# Designing a minibinder against a tRNA methyltransferase

A binder for this site has to fit oily and charged surfaces at once. The target, tRNA (guanine(46)-N(7))-methyltransferase from Nitrososphaerota, presents loops rich in proline and aromatic side chains, bordered by arginines, aspartates and threonines. Covering nonpolar surface generally helps binding, while burying a polar group without a partner costs energy.

Target sequence: MRKKIPFVPSPHDVVEKMLSIADPKPDELLIDLGSGDGRIVISAAKDYRCRSLGVEIEDTLIDHSMRRVQRLGLKNVKIVKADLYRFDPSNADIVTLYLLPETLRALKPKLLNLKRGARIICHDYKMPGLEPDEIYVVKSRTTGRNHLIYLYEID

Starting design, a helical minibinder of 69 residues: DEDEEDEEAEKAYKEEAKKELRKIIMSESNDPEYIEMKRRAKDYLAILKEEDPEEYEEVLAEIEKYKNQ

Folding the sequences together gives this model.
């Protein structure tokens, strides 16, 4: 089997800021690529009442996040088992990412083809070779450090 | 049974993750990719301390065990 980097979630206060920047509307779809324990898709659906879709490949994380969704009674959240390199995010209004630069580089062509008006929100790592439309700084009480959030708007 | 297989799979996943986390945190590699992994691992430790103190203590114990060898 292959080595895997352990799942590392975005801290809750960083997630709150990412979602406030994205400002999801109830008729919009947010996709989190590499959804982990589901905290972003759950918060989006619960706090903004949008639809949300988590893309995750690890069965244990999928099971954990689906149990949380069920426990909270959220009908507007789905978790799908998929390889994020092969998943088609084209129907998203918002895509959230907490991924290392080489993965972002591989995803960049797909992300730039999102529909007009879509937003891309990256935690800590910007897409290589592309200037973000906005940069935000969040000092996390959990980690004690500044986190960067990069916003890209598809025109 | 299937329930026992699911619990064994989850336990194995957690043990592997704990081992990888220890290796990353204790690494002294100056490879840029590994430096970023170490920062992420330290963030995860801080998140565990707040959200899952029991798992946090298990990771600390794993790190301490490795130092004493």
């Amino acid at each position: 089997m292959r080595k895997k980097i352990p799942f590392v979630p975005s801290p809750h206060d960083v997630v709150e800021k990412m979602l406030s920047i994205a400002d999801p509307k109830p008729d919009e779809l947010l996709i989190d690529l590499g959804s982990g324990d589901g905290r972003i898709v759950i918060s989006a659906a619960k706090d903004y009442r949008c639809r949300s879709l988590g893309v995750e490949i690890e069965d244990t994380l999928i099971d954990h996040s689906m149990r949380r969704v069920q426990r909270l009674g959220l009908k507007n959240v789905k978790i799908v088992k998929a390889d994020l390199y092969r998943f088609d995010p084209s129907n998203a209004d918002i895509v959230t990412l907490y991924l290392l630069p080489e993965t972002l580089r591989a995803l960049k062509p797909k992300l730039l083809n999102l529909k007009r008006g879509a937003r891309i929100i990256c935690h800590d790592y910007k897409m290589p070779g592309l200037e973000p439309d906005e940069i935000y700084v969040v000092k996390s009480r959990t980690t004690g450090r500044n986190h960067l959030i990069y916003l890209y708007e598809i025109d | 049974d299937e329930d026992e297989e699911d619990e064994e799979a989850e336990k194995a996943y957690k043990e592997e993750a704990k081992k990888e986390l220890r290796k990353i945190i204790m690494s002294e590699s100056n490879d840029p990719e590994y430096i970023e992994m170490k920062r992420r691992a330290k963030d995860y430790l801080a998140i565990l301390k707040e959200e899952d103190p029991e798992e946090y203590e298990e990771v600390l114990a794993e790190i301490e065990k490795y130092k004493n060898q």

All structures and outcomes here are computed, and none is confirmed by experiment. Each variant is made from and compared with the parent, the best design so far. Residues belong to the binder unless assigned to the target.

## 1. E10N/E36P

E10, in helix 1, rests against target T60, while E36, in helix 2, packs and hydrogen-bonds with target Y125. The variant is predicted to bind worse, and the parent stays. N10 has no steady partner, P36 only grazes target Y125, and Y13 leaves target T60. Lost contact and proline's tendency to disrupt helices could both contribute.

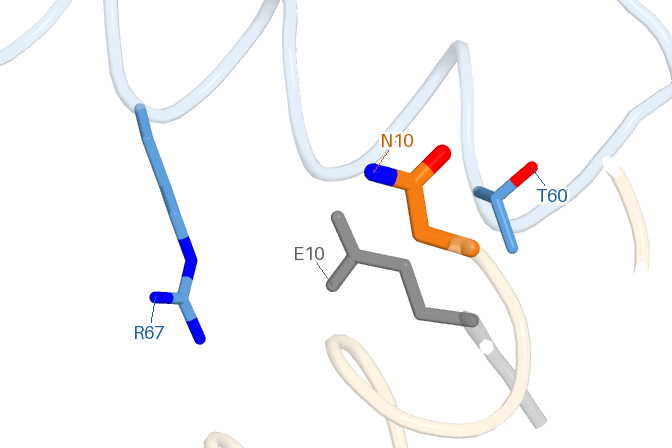
E10N near target T60 and R67, with the old side chain gray, the new one orange and target residues blue. The close-ups each come from a single predicted structure, whose polar contacts are dashed; a bond that most other predictions lack is treated as absent in the text.

## 2. K23L/D43E

K23, in helix 1, has no steady target contact. D43, in helix 2, forms a salt bridge with target R145 and packs on target T143, close to the like charge of target D124. In the model, this variant performs far worse than the parent and is dropped.

E43 keeps the same partners, and L23 makes no contact. Helix 1 gains contacts with target H64 and R67, but Y13, M37 and R39 lose packing. The longer acid may displace its neighbors, though the contacts do not clearly explain so large a loss.

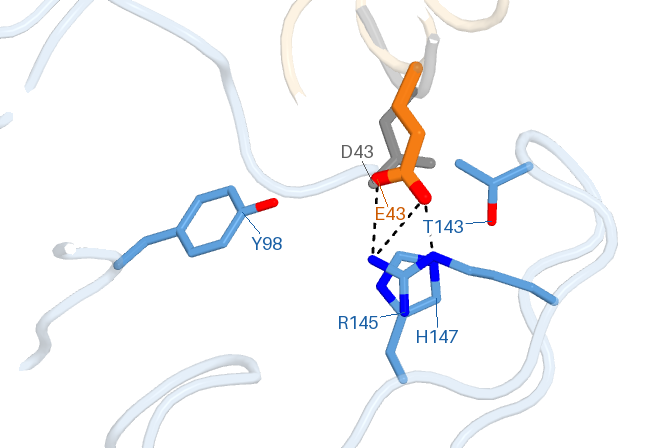
D43E with target Y98, T143, R145 and H147.

## 3. L21I/K23D

In helix 1, L21 brushes target P6 and K23 has no steady partner. With these substitutions, the binder's predicted grip holds about level, so the parent is kept. I21 packs on target P6 without evident benefit. D23 stays off the interface, which probably explains why reversing its charge is tolerated.

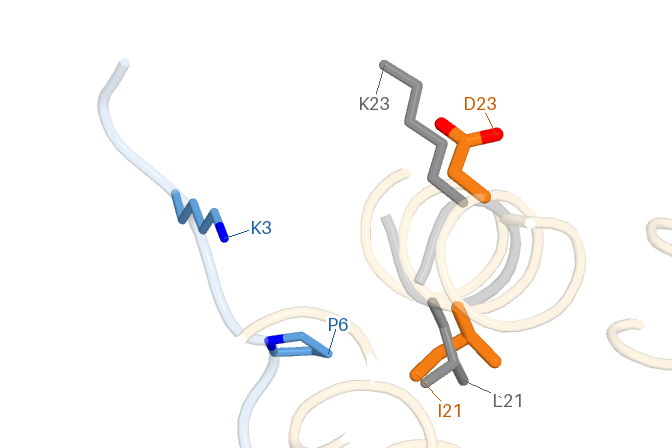
L21I/K23D with target K3 and P6.

## 4. L21P/E36I

L21 lightly touches target P6, and E36 hydrogen-bonds to target Y125. In this model, the pair leaves the binder far worse at binding, and it is discarded. The pose shifts: I36 packs on target Y125 without the hydrogen bond, Y13, M37 and Y44 lose packing, and E51 nears the like charge of target D37. Proline within helix 1 is a plausible cause, but its effect is not isolated.

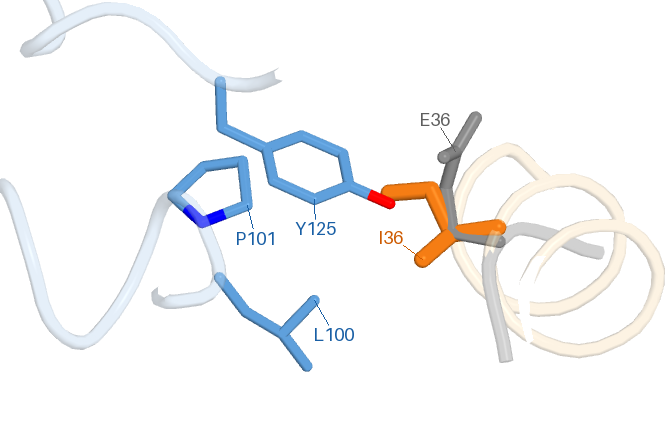
E36I with target L100, P101 and Y125.

## 5. Y13S/D43R

Y13, in helix 1, packs on target T60 and L61, and D43 pairs with target R145. These substitutions greatly weaken the predicted interaction and are not kept. No reliable pose emerges, so any reason is inferred from the parent: serine removes an aromatic packing surface, and arginine puts a positive charge where an acid met target R145.

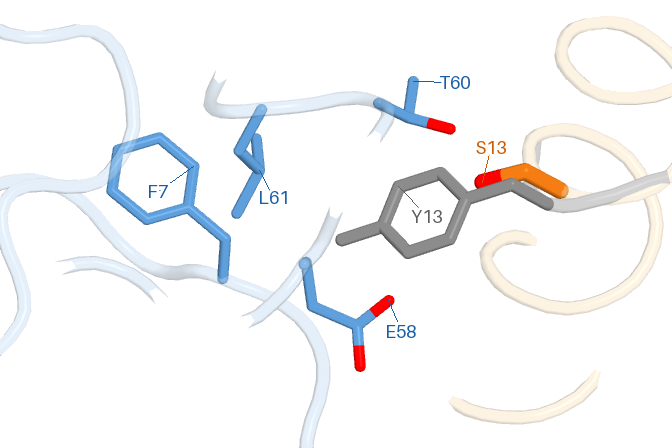
Y13S, laid onto the parent's pose, with target F7, E58, T60 and L61.

## 6. K23E/E36M

K23 sits off the interface, while E36 both packs and hydrogen-bonds with target Y125. Predicted affinity stays about where it was, and the parent stands. E23 just reaches target K3. M36 gives up the hydrogen bond but packs on target L100, P101 and Y125, so broader nonpolar contact may compensate.

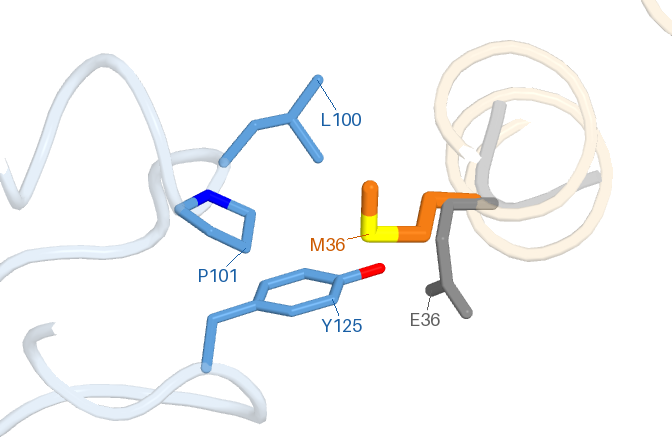
E36M with target L100, P101 and Y125.

## 7. R39E/R40I

In helix 2, R39 hydrogen-bonds to target Y125 and lies against target R145 despite their like charges. R40 packs on target Y98. The variant is expected to bind far worse and is set aside.

E39 finds no steady partner, so the apparent chance of a salt bridge to target R145 goes unrealized. I40 packs on target V8 instead of Y98, and D6 gains a salt bridge to target R67. Both new side chains are shorter, and lost reach toward the tyrosines may matter.

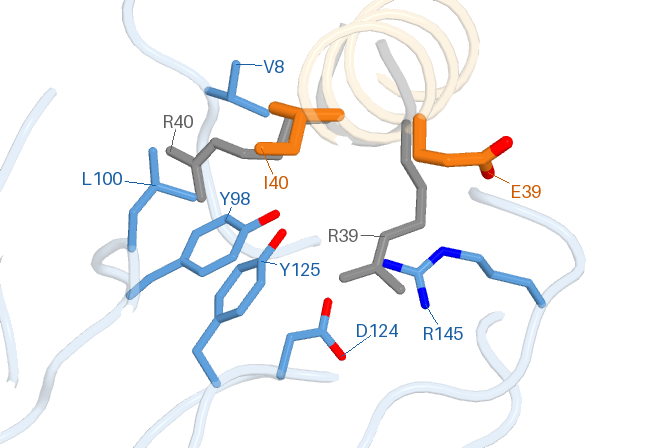
R39E/R40I with target V8, Y98, L100, D124, Y125 and R145.

## 8. A9E/A46L

A9, in helix 1, grazes target T60, and A46, in helix 2, grazes target T142 and T143. The variant outperforms the parent in the model and takes its place.

L46 packs on target T143, and R40 gains packing on target Y125 and a hydrogen bond to the backbone of target Y98. E9 sits near target D63, an unpromising pairing of like charges. Leucine filling space left by alanine is the simpler explanation, although neither substitution is tested alone.

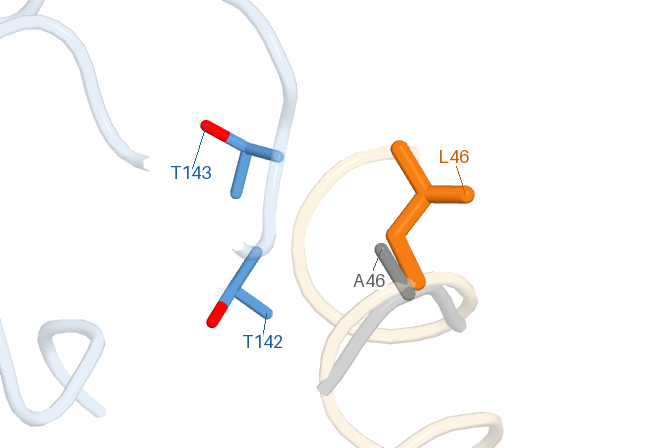
A46L with target T142 and T143.

## 9. E16L/I47M

E16, in helix 1, barely reaches target K4, while I47, in helix 2, packs on target P9, P11 and T142. With this pair, the predicted hold loosens, and the parent is retained.

L16 packs on target E58, T60 and L61, M47 adds target S10, and E9 hydrogen-bonds to target H64, while Y13 leaves target T60. The added contacts do not account for the decline. Leucine may crowd Y13, or flexible methionine may fit the prolines less well.

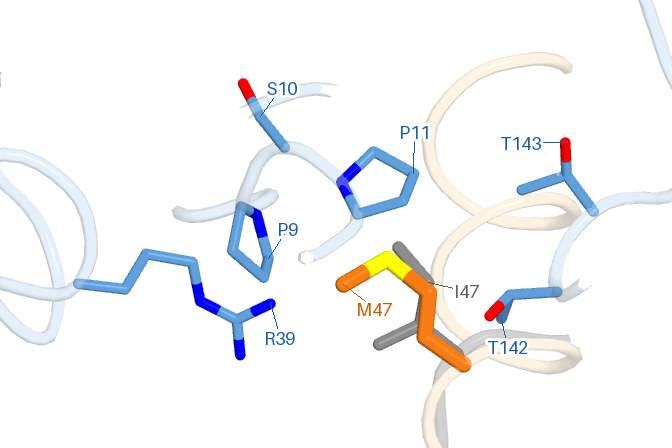
I47M with target P9, S10, P11, R39, T142 and T143.

## 10. R40M/Y44H

R40 packs on target V8, Y98 and Y125 and hydrogen-bonds to the Y98 backbone. Y44, one helical turn along, packs on target V8 and P9. The modelled variant binds better and becomes the parent.

M40 loses the hydrogen bond but keeps the packing and adds target L100. H44 retains its predecessor's partners, adding packing on target F7 and a hydrogen bond to its backbone. E9, E10 and Y13 also gain contacts around target H64 and R67. Uncharged methionine plausibly suits this nonpolar patch, and histidine offers a ring with a well-placed polar group, but their contributions cannot be separated.

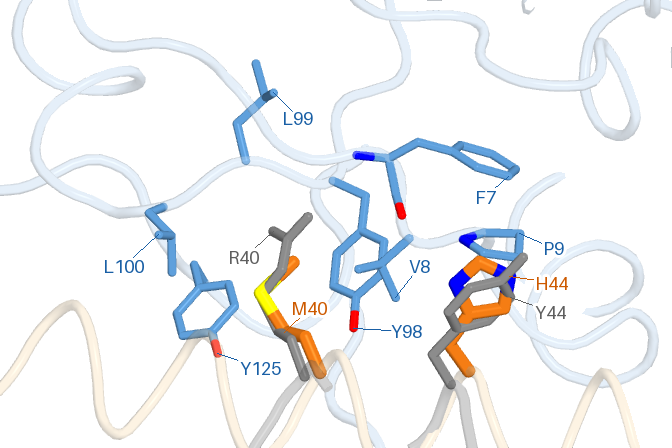
R40M/Y44H with target F7, V8, P9, Y98, L99, L100 and Y125.

## 11. E33D/D43E

E33, in helix 2, forms a salt bridge with target K3, packs on target L100 and E102, and hydrogen-bonds to the E102 backbone. D43 pairs with target R145. The variant weakens the predicted interaction and is dropped.

Both salt bridges survive, but D33 loses the packing and hydrogen bond, and hydrogen bonds from E16 and H44 to the target also disappear. D43E has now featured in two declines, suggesting that length matters as well as charge, though each involves a second substitution.

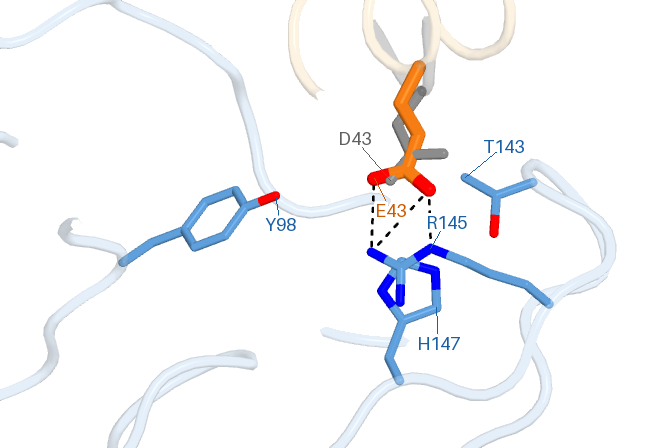
D43E with target Y98, T143, R145 and H147.

## 12. R39K/E50D

In this parent, R39 lies against target R145, and E50, in helix 2, packs and hydrogen-bonds with target T142. Computed affinity is about unchanged, so the parent stays. K39 has no steady contact, and D50 keeps only the packing. The lost contacts seem dispensable here, so the decline in variant 7 may owe more to charge reversal or to R40I than to losing R39's contacts.

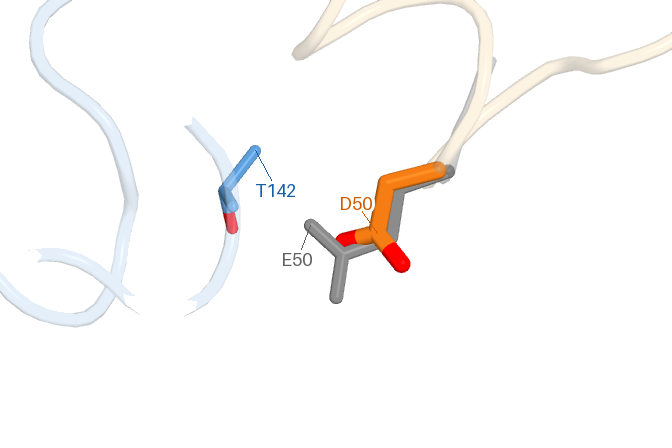
E50D with target T142.

## 13. E20D/E36Q

E20, in helix 1, packs on target P6, and E36 hydrogen-bonds to target Y125. This variant is predicted to bind worse and is not kept. D20 trades its packing for a salt bridge to target K4, which E16 also engages. Q36 packs on target Y125 without the hydrogen bond or methionine's wider reach. The new salt bridges apparently fail to repay these losses.

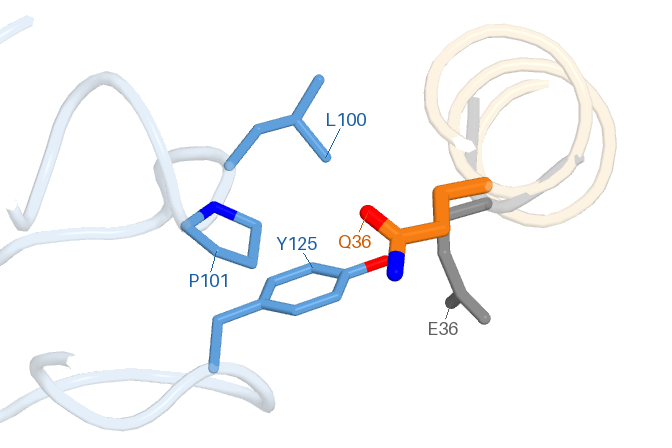
E36Q with target L100, P101 and Y125.

## 14. A12Y/E36S

A12, in helix 1, has no steady partner, while E36 engages target Y125. The variant falls short of the parent in the model and is discarded. Y12 also finds no partner. S36 still packs on target Y125 and hydrogen-bonds to it through the binder's backbone, but D6, E9 and E10 lose contacts with target R67 and H64. Those distant losses may matter, though their cause is unclear.

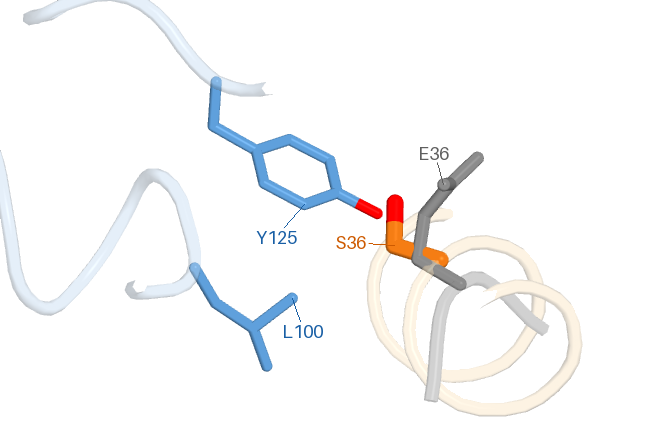
E36S with target L100 and Y125.

## 15. M37I/M40W

In helix 2, M37 packs on target P6 and L100, and M40 on target V8, Y98, L100 and Y125. With these substitutions, the predicted grip loosens greatly, and the parent remains.

W40 adds target I5 and L99 and a hydrogen bond to target Y125, but I37 loses target P6 and E16 leaves target T60. The rigid indole may be too bulky despite its extra contacts, or isoleucine may lack the necessary reach.

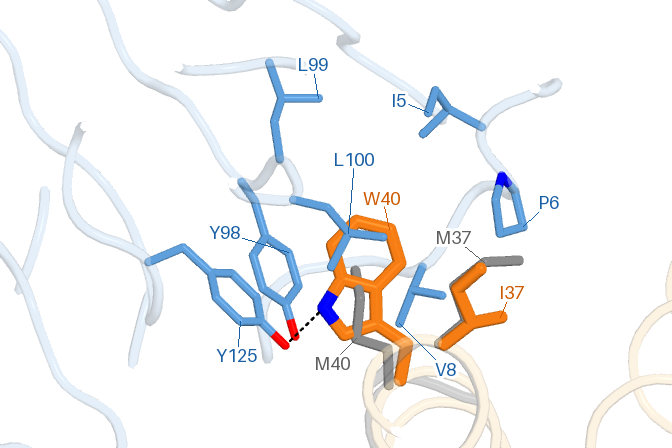
M37I/M40W with target I5, P6, V8, Y98, L99, L100 and Y125.

## 16. E2L/A17V

Neither E2, in the N-terminal loop, nor A17, in helix 1, has a steady target contact. In this model, the pair leaves the binder better at binding, and both substitutions carry forward.

V17 packs on target F7, while L2 stays off the interface. D6 takes over the salt bridge to target R67 from E9, and E9 replaces E10 in hydrogen-bonding to target H64. Valine covering the aromatic ring is the likelier cause, though it is not isolated.

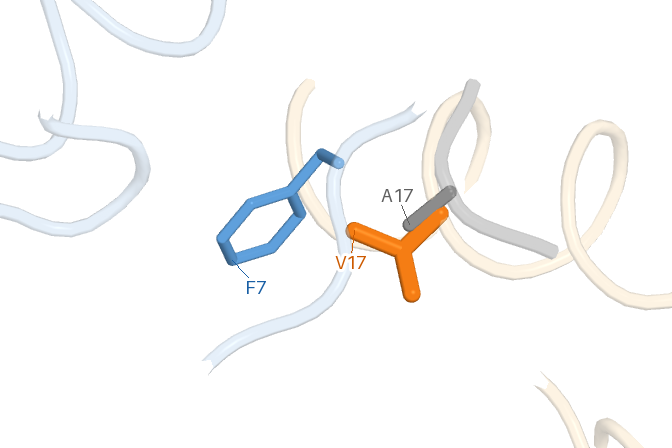
A17V with target F7.

## 17. I47A/E51D

I47 packs on target P9, P11 and T142, and nearby E51 forms a salt bridge with target R39. The variant weakens the predicted interaction and is dropped. A47 only brushes target T142, and D51 loses the salt bridge. E50 exchanges its hydrogen bond to target T142 for a salt bridge to target R141. Both shortened side chains probably fall short of their former partners.

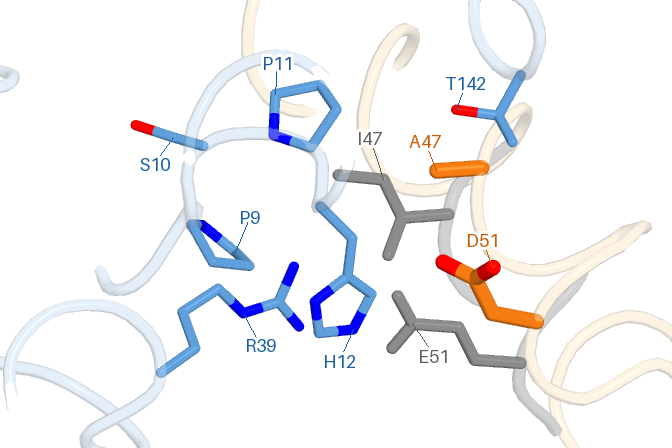
I47A/E51D with target P9, S10, P11, H12, R39 and T142.

## The final design

The best design is variant 16, carrying E2L/A9E/A17V/R40M/Y44H/A46L. It is predicted to bind far better than the start, with a confidently modelled interface.

Final sequence: DLDEEDEEEEKAYKEEVKKELRKIIMSESNDPEYIEMKRMAKDHLLILKEEDPEEYEEVLAEIEKYKNQ

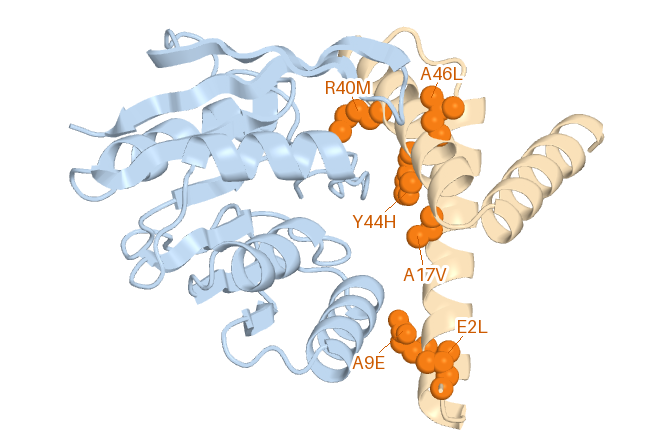
The final complex, with the target pale blue, the binder pale orange and side chains that differ from the start as orange spheres.

## What this target wants from a binder

The predictions favor close, moderately sized packing across target P6 to P11 and target Y98, L100 and Y125. Helix 2 supplies methionines at 37 and 40, histidine at 44 and isoleucine at 47, with leucine at 46 against target T143. Helix 1 covers target F7 with an aromatic at 13 and a small branched side chain at 17.

Around this core, the predictions favor aspartate at 43 for target R145, glutamate at 51 for target R39, and glutamates at 20 and 33 for packing. Position 36 accommodates glutamate or methionine against target Y125, and 39 accommodates arginine or lysine. D6 and E9 engage target R67 and H64, although the pairings there vary.

Since substitutions come in pairs, individual preferences remain inferences. The predictions argue against helical prolines, isoleucine or tryptophan at 40, a longer or positive side chain at 43, and shrinking 13 or 47. Above all, they favor preserving the existing fit, because extra contacts and salt bridges repeatedly accompany weaker predicted binding when packing is lost elsewhere.